Editing an antibody Fv against a Fis-like protein

The target was a putative Fis-like DNA-binding protein from Nevskiaceae, possibly just one domain of it. The site lay mostly on helices, with some adjoining loops, and mixed acidic, basic and hydrophobic side chains. Every structure and binding effect described here was predicted by computer, not measured.

The target sequence: MDDYFSSLNGHAPAELYEMILGQIEPPLLRATLRYCDHNQSRAAEMLGLNRATLRKKLRQHRITAKPEH

The starting antibody: VH: QVQLVQSGGGVVQPRRSLRLSCAASGFTFSNYAMHWVRQAPGKGLEWVAVINDYGDFTYYADSVKGRFTVSRDNSKNTLYLQMNSLRAEDTSVYYCAREIVLVLGSGYSRYFLDTWGQGTLVTVSS VL: QPVLTQPPSASGSPGQRVTISCSGSSSNGGIYNFNWYQQLPGTAPKLLIYSNSKRPSGVPDRFSGSKSGTSASLAISGLQSEDEAVYYCAAIDTRDQTTAVFGGGTKLTVL

Co-folded model of the target and the binder:
């Protein structure tokens, strides 16, 4: 959080909540996928999301479905 | 302050290679996807490529696919563009830019490019 | 891939209001979220408007953006000589949700 605020370069973003989610969601999704051996159905259940919602979030953040590219 | 400082341009002959660099400071580089955008002399902006935060997802414009490779070294806070098999039509000022993602409930991608490097001229001439 | 069409030029006198249009093609499934970039002579582009109408900090409120259907408009009120630049609209290709598409740019002249 503190490093995010220092990176604003003097700007106060208009949509801070949505921007912060952009920073937090990728590590959460990657860690959950790793814990679930990249089983998306298990990861969605663990996160409390339906599978379609998880897939949309992975696509948005460009998180690959496989452990390595 | 967020900064992107570019280097590596120059004049080259067709079918040769160049590597561009974009050094980041003032933010946690490894948290951000990064883009390359180019502008031919007297022309508009053309999107070239993106690399995600981890560096394991890349995507390219059709005009450069197979010839250009975007990469990053998060330990050095540096973004790269390797340009192979250069053509006269690749002559442009090349910009690196930082992506800001807006997460909405829908999950659809919305982003903008909030910080741009100063640009690096690449001239491909025989 | 969608196409964004802008007039190649626009002009206005100091203190006037000028608008710059951006028309999106139908190929993007009718889905557009527009950003605007300002490019002053000899410089890199700078973000001016995001999410159709939002201004980042440091952009004067005389710059405003709007969206109507598949089209966007950038309005500049109280025109100043420093506003002389090329203005680009941009959107994301919804098919890959990744490719940025730019309009051809509008060169604004302050008379």
């Amino acid at each position: 959080m503190d490093d995010y605020f220092s990176s604003l370069n003097g700007h106060a973003p208009a949509e801070l909540y949505e921007m912060i989610l952009g920073q937090i969601e990728p590590p959460l999704l990657r860690a959950t996928l790793r814990y679930c051996d990249h089983n998306q159905s298990r990861a969605a259940e663990m996160l409390g999301l339906n599978r379609a919602t998880l897939r949309k979030k992975l696509r948005q953040h460009r998180i690959t479905a496989k452990p390595e590219h | 302050q967020v900064q992107l400082v570019q280097s590596g341009g120059g004049v080259v002959q067709p079918r040769r290679s160049l590597r561009l660099s974009c050094a980041a400071s003032g933010f946690t580089f490894s948290n951000y996807a990064m883009h390359w955008v180019r502008q031919a002399p007297g022309k508009g902006l053309e999107w070239v490529a993106v690399i995600n935060d981890y560096g394991d997802f890349t995507y390219y414009a059709d005009s450069v696919k197979g010839r250009f490779t975007v990469s990053r070294d998060n330990s050095k806070n540096t973004l790269y563009l390797q340009m192979n098999s250069l053509r006269a039509e690749d002559t442009s000022v090349y910009y690196c830019a930082r992506e800001i993602v807006l997460v909405l409930g829908s999950g659809y991608s919305r982003y903008f490019l909030d910080t741009w490097g100063q640009g690096t001229l690449v001239t491909v001439s025989s | 891939q969608p196409v964004l069409t802008q007039p190649p030029s626009a002009s206005g006198s100091p203190g006037q209001r000028v608008t710059i249009s951006c028309s999106g093609s139908s190929s993007n499934g009718g889905i557009y979220n527009f950003n605007w970039y300002q490019q002053l002579p000899g410089t890199a582009p700078k973000l001016l408007i995001y999410s159709n109408s939002k201004r980042p900090s440091g952009v004067p409120d005389r710059f405003s953006g709007s969206k109507s259907g598949t089209s966007a408009s950038l309005a500049i009120s109280g025109l100043q000589s420093e506003d002389e630049a090329v203005y680009y609209c941009a959107a994301i290709d919804t098919r890959d949700q990744t490719t940025a598409v730019f309009g051809g740019g509008t060169k604004l002249t302050v008379l």

Numbering runs sequentially along each chain. Antibody residues are marked HC for heavy chain or LC for light chain, and unmarked residues belong to the target. Each round edited the best design so far, called the reference. At first this was the starting antibody, which could not be placed reliably on the target.

Round one tried LC Ser51His + LC Lys54Tyr + LC Gln97Asn, and predicted binding was judged about equivalent to the reference. These edits changed side chains in CDR-L2 and CDR-L3, but the antibody still had no dependable placement, so there were no contacts to compare. They were set aside.

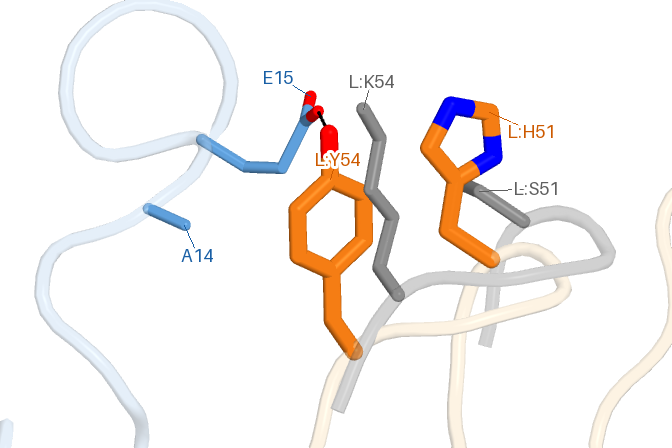
LC Lys54Tyr and LC Ser51His are shown with Ala14 and Glu15, with old side chains gray, new ones orange and target residues blue. These views use one predicted model apiece and draw its polar contacts as dashes; the text counts only contacts that most of the models share.

With HC Asn52Ile + HC Glu99Asp + LC Ser51Arg, predicted recognition of the target was poorer. CDR-H2 lost a polar amide, an acid in CDR-H3 was shortened, and CDR-L2 gained a positive charge. Neither design docked convincingly, so contacts could not explain the decline. The reference stayed.

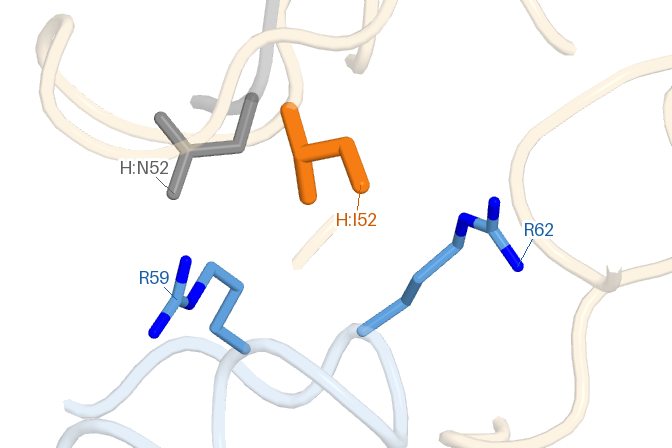
HC Asn52Ile is shown with Arg59 and Arg62, the old binder laid onto the new pose.

The HC Phe27Tyr form was predicted to grip the target about as tightly as the reference. Adding a hydroxyl to this CDR-H1 ring left the placement uncertain, and the edit was dropped.

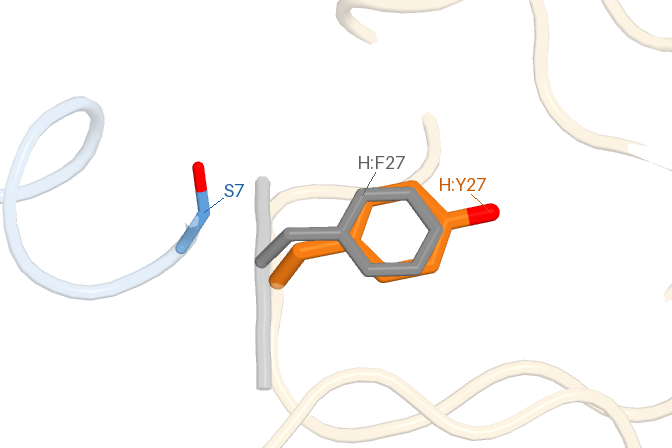
HC Phe27Tyr is shown with Ser7.

Next came HC Phe57Glu, whose modelled hold on the target was far firmer. A credible complex now appeared, in which the new CDR-H2 glutamate lay against Arg62 and hydrogen-bonded to Thr64. This polar, positively charged loop may have suited an acid, or may simply have needed the bulky ring removed. The variant became the reference.

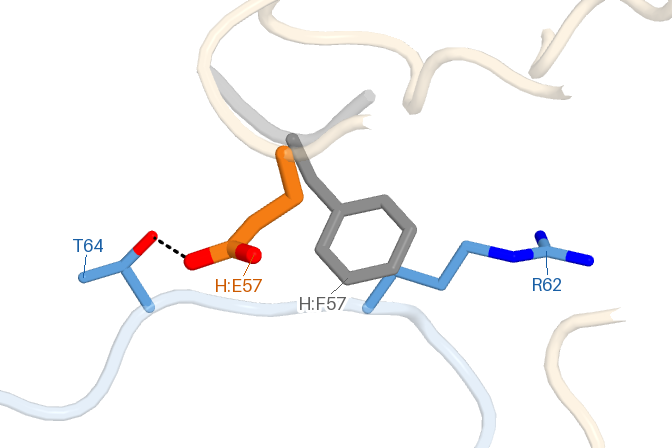
HC Phe57Glu is shown with Arg62 and Thr64.

For HC Glu99Ser + HC Val103Ile, computed binding was judged far worse, and the pair was rejected. In the reference's CDR-H3, HC Glu99 formed a salt bridge with Arg62, while HC Val103 rested on Leu21 and Glu25 and made a backbone-to-backbone hydrogen bond with Glu18. The variant had no reliable placement. Serine could not pair charges with arginine, and isoleucine may have crowded the helix, so either edit could have been responsible.

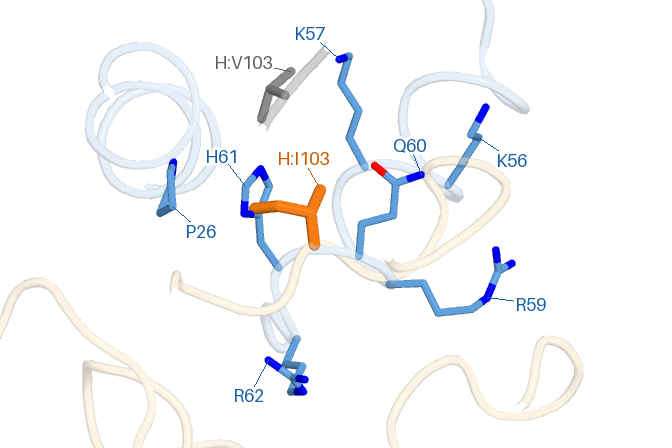
HC Val103Ile is shown with target residues including Lys57, Gln60 and His61, the variant laid onto the earlier pose.

In the LC Asp96Glu + LC Thr98Pro variant, predicted recognition improved. In CDR-L3, the aspartate had made no lasting contact, and the longer glutamate just reached Arg59. The threonine had only grazed Arg62, whereas proline sat against Gln60 and Arg62 and hydrogen-bonded to the latter through its backbone. Its ring may have steadied the loop, though the edits were not tested separately. Both were carried forward.

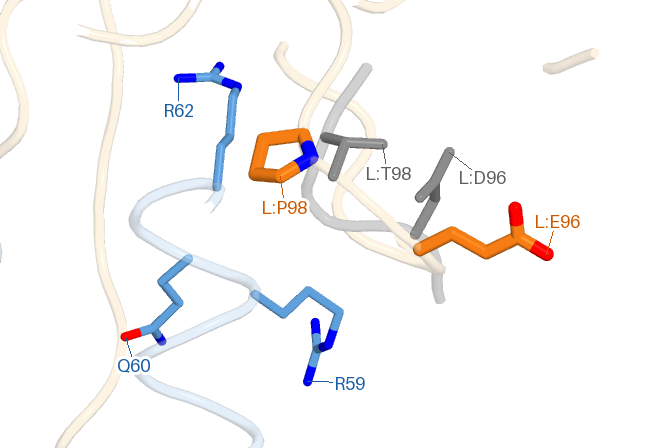
LC Thr98Pro and LC Asp96Glu are shown with Arg59, Gln60 and Arg62.

The HC Leu102Glu + HC Val103Ile + LC Pro98Thr form was expected to grip far less tightly, and was discarded. HC Leu102 had nestled against Glu15, Glu18 and Met19, so a glutamate there probably met repulsion from its acidic neighbours. The variant also gave up the new proline and, as in round five, combined HC Ile103 with a loss of convincing docking. No single cause could be isolated.

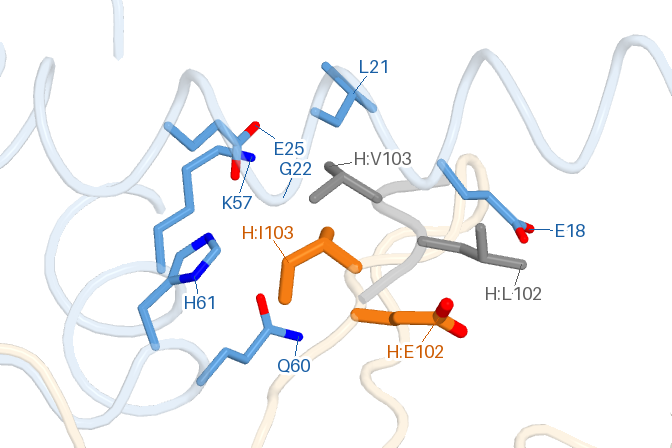
HC Val103Ile and HC Leu102Glu are shown with target residues including Glu18, Leu21 and Glu25.

With HC Phe112Thr, the predicted hold was looser, so the reference stayed. This CDR-H3 phenylalanine had merely brushed His11, and threonine made no persistent contact. Elsewhere, HC Asn31 lost a hydrogen bond to Gln23 and LC Tyr50 lost packing against Glu15, although HC Asp56 gained a bond to Thr64. Such scattered changes suggested that the ring helped support the binding surface.

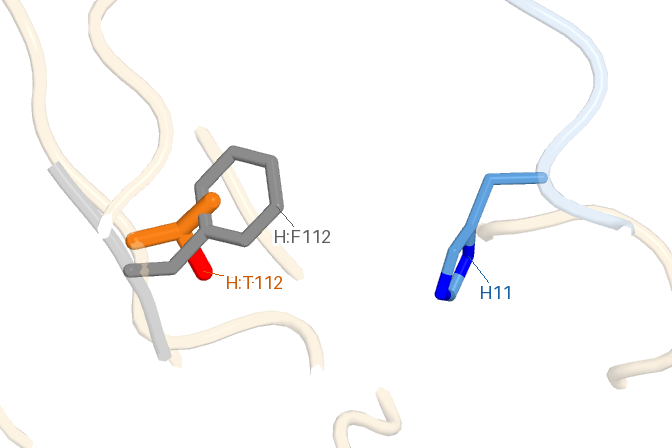
HC Phe112Thr is shown with His11.

Round nine tried HC Glu57Val + HC Leu104Met + LC Tyr50Pro, and predicted binding was judged better. Valine kept the contact with Arg62 but left Thr64, so an acid was not essential at HC position 57. Methionine lay against Glu18, as leucine had, and the framework proline gave up tyrosine's hydrogen bond and packing with Glu15. These local changes did not explain the gain, but HC Ser109 acquired a backbone hydrogen bond to Gln60 and LC Pro98 reached Arg59, hinting at better seating. All three edits were kept.

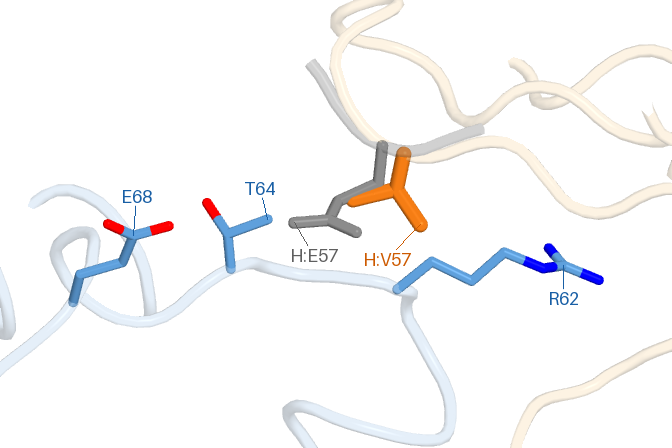
HC Glu57Val is shown with Arg62, Thr64 and Glu68.

With HC Tyr32Lys + HC Asn52Tyr + HC Tyr54Glu, modelled recognition was far poorer. The tyrosines in CDR-H1 and CDR-H2 had leaned on Gln23 and Arg30 respectively, while HC Asn52 touched Arg62 and hydrogen-bonded to its backbone. Removing those flat surfaces and putting a large ring in place of the small amide left no trustworthy complex. The set was dropped.

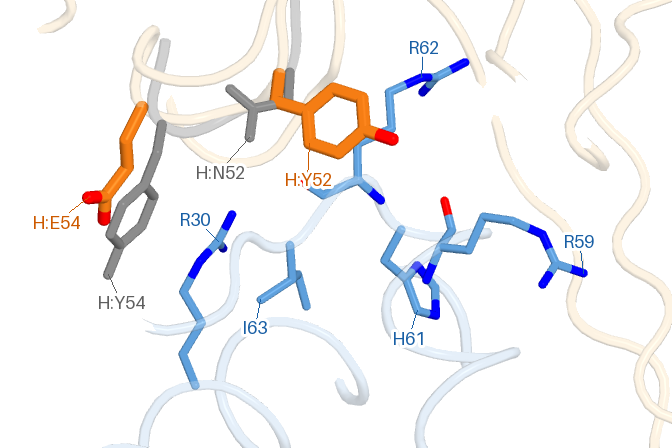
HC Asn52Tyr and HC Tyr54Glu are shown with target residues including Arg30 and Arg62, the variant laid onto the earlier pose.

The HC Asp56Arg form was predicted to grip far less tightly. The CDR-H2 aspartate had only skimmed Thr64, whereas arginine lay against it and hydrogen-bonded to the backbone of Lys66. But the antibody shifted, losing the tyrosine contacts with Gln23 and Arg30 and the bond from HC Asn52 to the Arg62 backbone. The long, positive side chain apparently gained new contacts at the expense of more useful ones, and it was not kept.

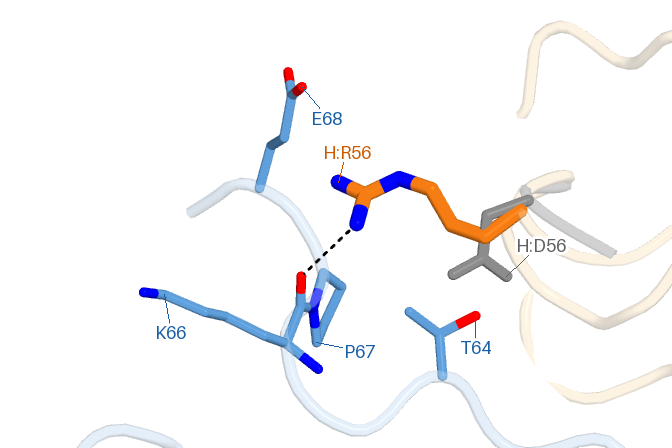
HC Asp56Arg is shown with Thr64, Lys66, Pro67 and Glu68, the old binder laid onto the new pose.

For HC Thr28Val + HC Asn52Thr, the computed hold was looser. In CDR-H1, valine turned a faint contact with Asp3 into packing and added a backbone hydrogen bond to Ser7. The new threonine still touched Arg62 but lacked asparagine's bond to its backbone. That loss plausibly outweighed the gains, and the reference stood.

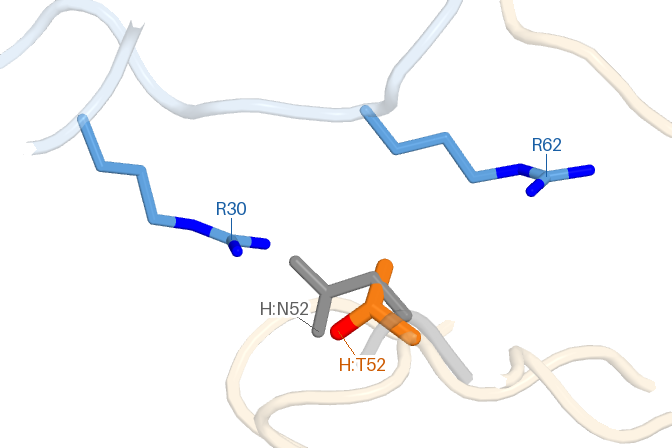
HC Asn52Thr is shown with Arg30 and Arg62.

Predicted binding of HC Tyr111Arg + LC Arg95His was judged worse. The new CDR-H3 arginine kept tyrosine's hydrogen bond to the Gln60 backbone and added one to His61, but brought a probably unwelcome positive charge close to Arg62. The histidine lost a faint contact with Arg59, and HC Gly107 lost its backbone bond to Lys56. Neither edit was retained.

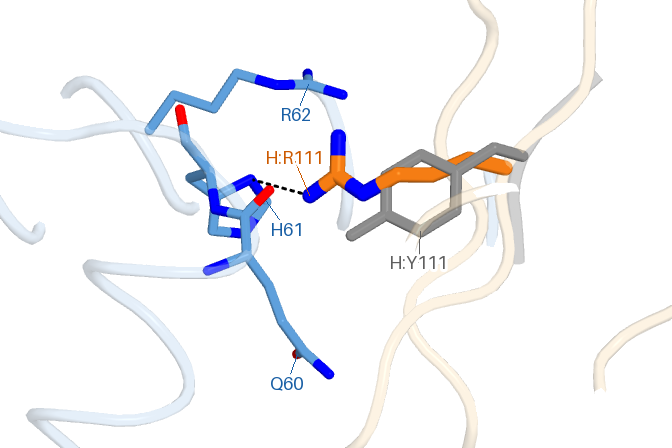
HC Tyr111Arg is shown with Gln60, His61 and Arg62.

In the HC Arg98His + HC Val101Phe + LC Gln97Glu variant, predicted recognition was poorer. The histidine and glutamate lost marginal contacts with Ser7 and Arg59 respectively. HC Val101 had lightly touched Glu18, Met19, Gly22 and His61, whereas phenylalanine pressed against Gln60 and His61. Its bulk may have displaced CDR-H3, since HC Ser109 lost its backbone bond to Gln60. The reference was unchanged.

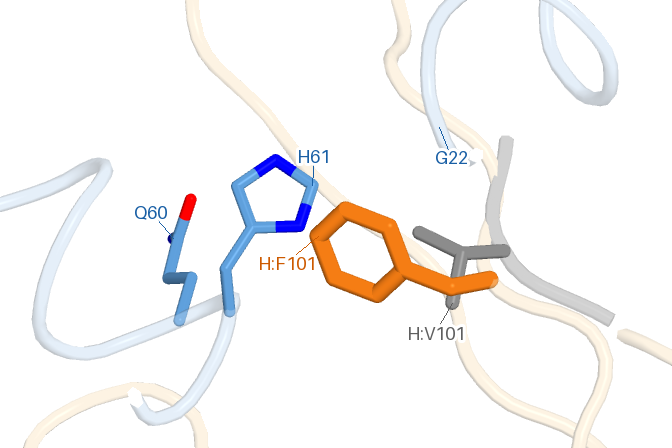
HC Val101Phe is shown with Gly22, Gln60 and His61.

The HC Asp114Asn + LC Pro98Ile form was expected to grip about as tightly as the reference, and was not adopted. Neither residue at HC position 114 engaged the target steadily. Isoleucine kept proline's packing and backbone bond with Arg62 but let go of Arg59 and Gln60, and HC Ser109 again lost its backbone bond. Those losses seemed tolerable while the Arg62 contact survived.

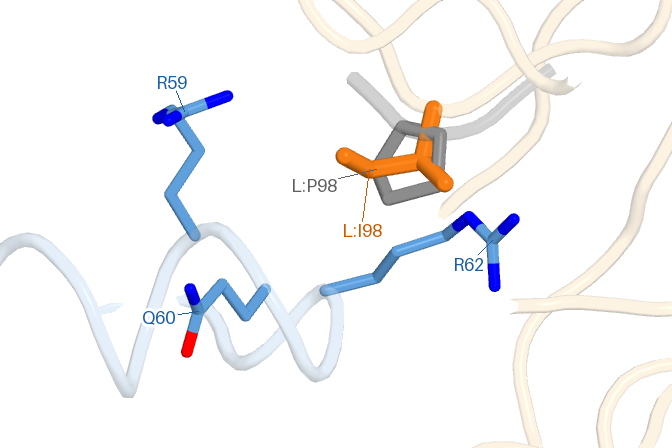
LC Pro98Ile is shown with Arg59, Gln60 and Arg62.

With HC Val50Pro + HC Ser109Gly + LC Arg95Lys, the modelled hold was far looser. The proline and lysine lost only slight contacts, with Arg62 and Arg59 respectively. HC Ser109, however, had held Gln60 through packing and both backbone and side-chain hydrogen bonds, and glycine scarcely reached it. Neighbouring contacts with Lys56, Arg59 and Gln60 also vanished. Losing the hydroxyl and loosening CDR-H3 was a likely cause, though proline could also have distorted CDR-H2. The set was rejected.

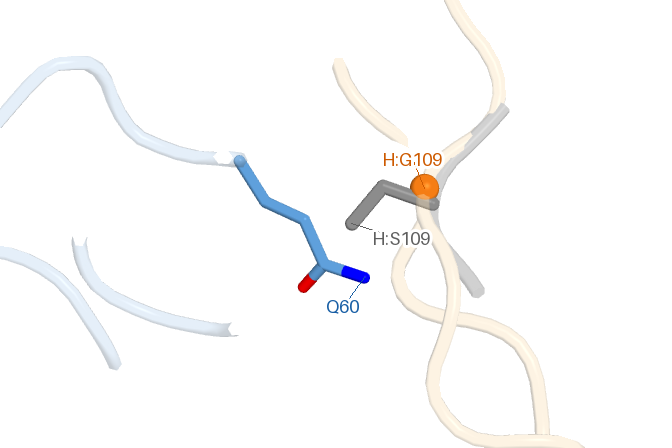
HC Ser109Gly is shown with Gln60.

For HC Tyr54Leu + HC Val103Asp + HC Tyr108Phe, predicted binding was judged far worse, and the reference stayed. Leucine still met Arg30, and phenylalanine, like the tyrosine before it, only grazed Lys56 and Gln60. Aspartate kept the backbone bond to Glu18 and gained a salt bridge with Lys57, but it put a charge against hydrophobic Leu21 and near acidic Glu25. That mismatch probably cost more than the bridge returned, and HC Gly107 also lost its bond to Lys56.

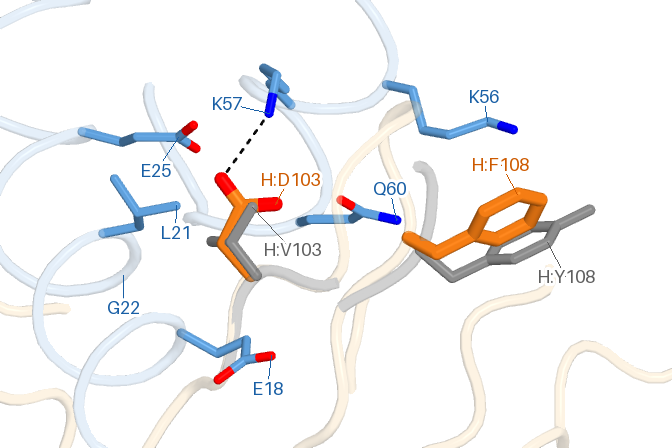
HC Val103Asp and HC Tyr108Phe are shown with target residues including Leu21, Glu25, Lys57 and Gln60.

The best design overall was therefore the one from round nine, carrying HC Phe57Val + HC Leu104Met + LC Tyr50Pro + LC Asp96Glu + LC Thr98Pro. It was predicted to bind far better than the start, with moderate confidence in the modelled interface.

Its sequence: VH: QVQLVQSGGGVVQPRRSLRLSCAASGFTFSNYAMHWVRQAPGKGLEWVAVINDYGDVTYYADSVKGRFTVSRDNSKNTLYLQMNSLRAEDTSVYYCAREIVLVMGSGYSRYFLDTWGQGTLVTVSS VL: QPVLTQPPSASGSPGQRVTISCSGSSSNGGIYNFNWYQQLPGTAPKLLIPSNSKRPSGVPDRFSGSKSGTSASLAISGLQSEDEAVYYCAAIDTREQPTAVFGGGTKLTVL

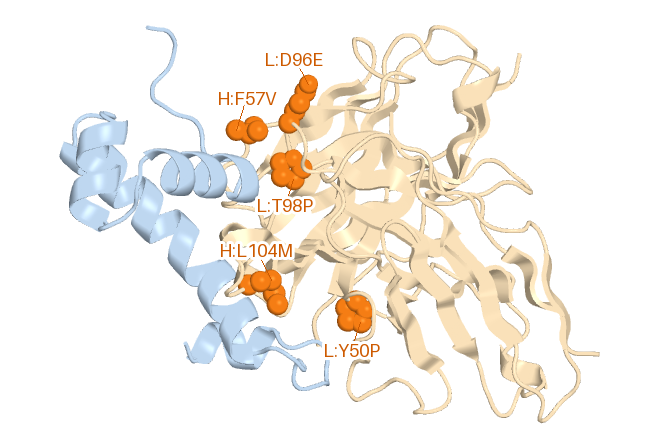
The whole final complex is shown with the target pale blue, the binder pale orange and side chains that differ from the start as orange spheres.

So what did this target want? The predictions favored surrounding Arg62, with an acid at HC Glu99, a small amide at HC Asn52, and packing from HC Val57, HC Tyr59 and LC Pro98. HC position 57 accepted glutamate or valine, and LC position 98 seemed to tolerate isoleucine. Gln60 was held by hydrogen bonds from the HC Gly107 backbone and the hydroxyl-bearing HC Ser109 and HC Tyr111.

Along the helix from Glu15 to Glu25, the predictions favored hydrophobic side chains at HC positions 100 to 104, with compact valines at 101 and 103. HC Tyr32 covered Gln23, the acid HC Asp53 and the ring of HC Tyr54 met Arg30, and HC Phe112 appeared to provide support.

They disfavored phenylalanine at HC position 57, arginine at 56 and threonine at 112. Less certainly, because those edits came in groups, they argued against acids at HC positions 102 and 103, extra bulk at 101 and 103, replacing HC Asn52 or HC Ser109, and positive charge beside Arg62.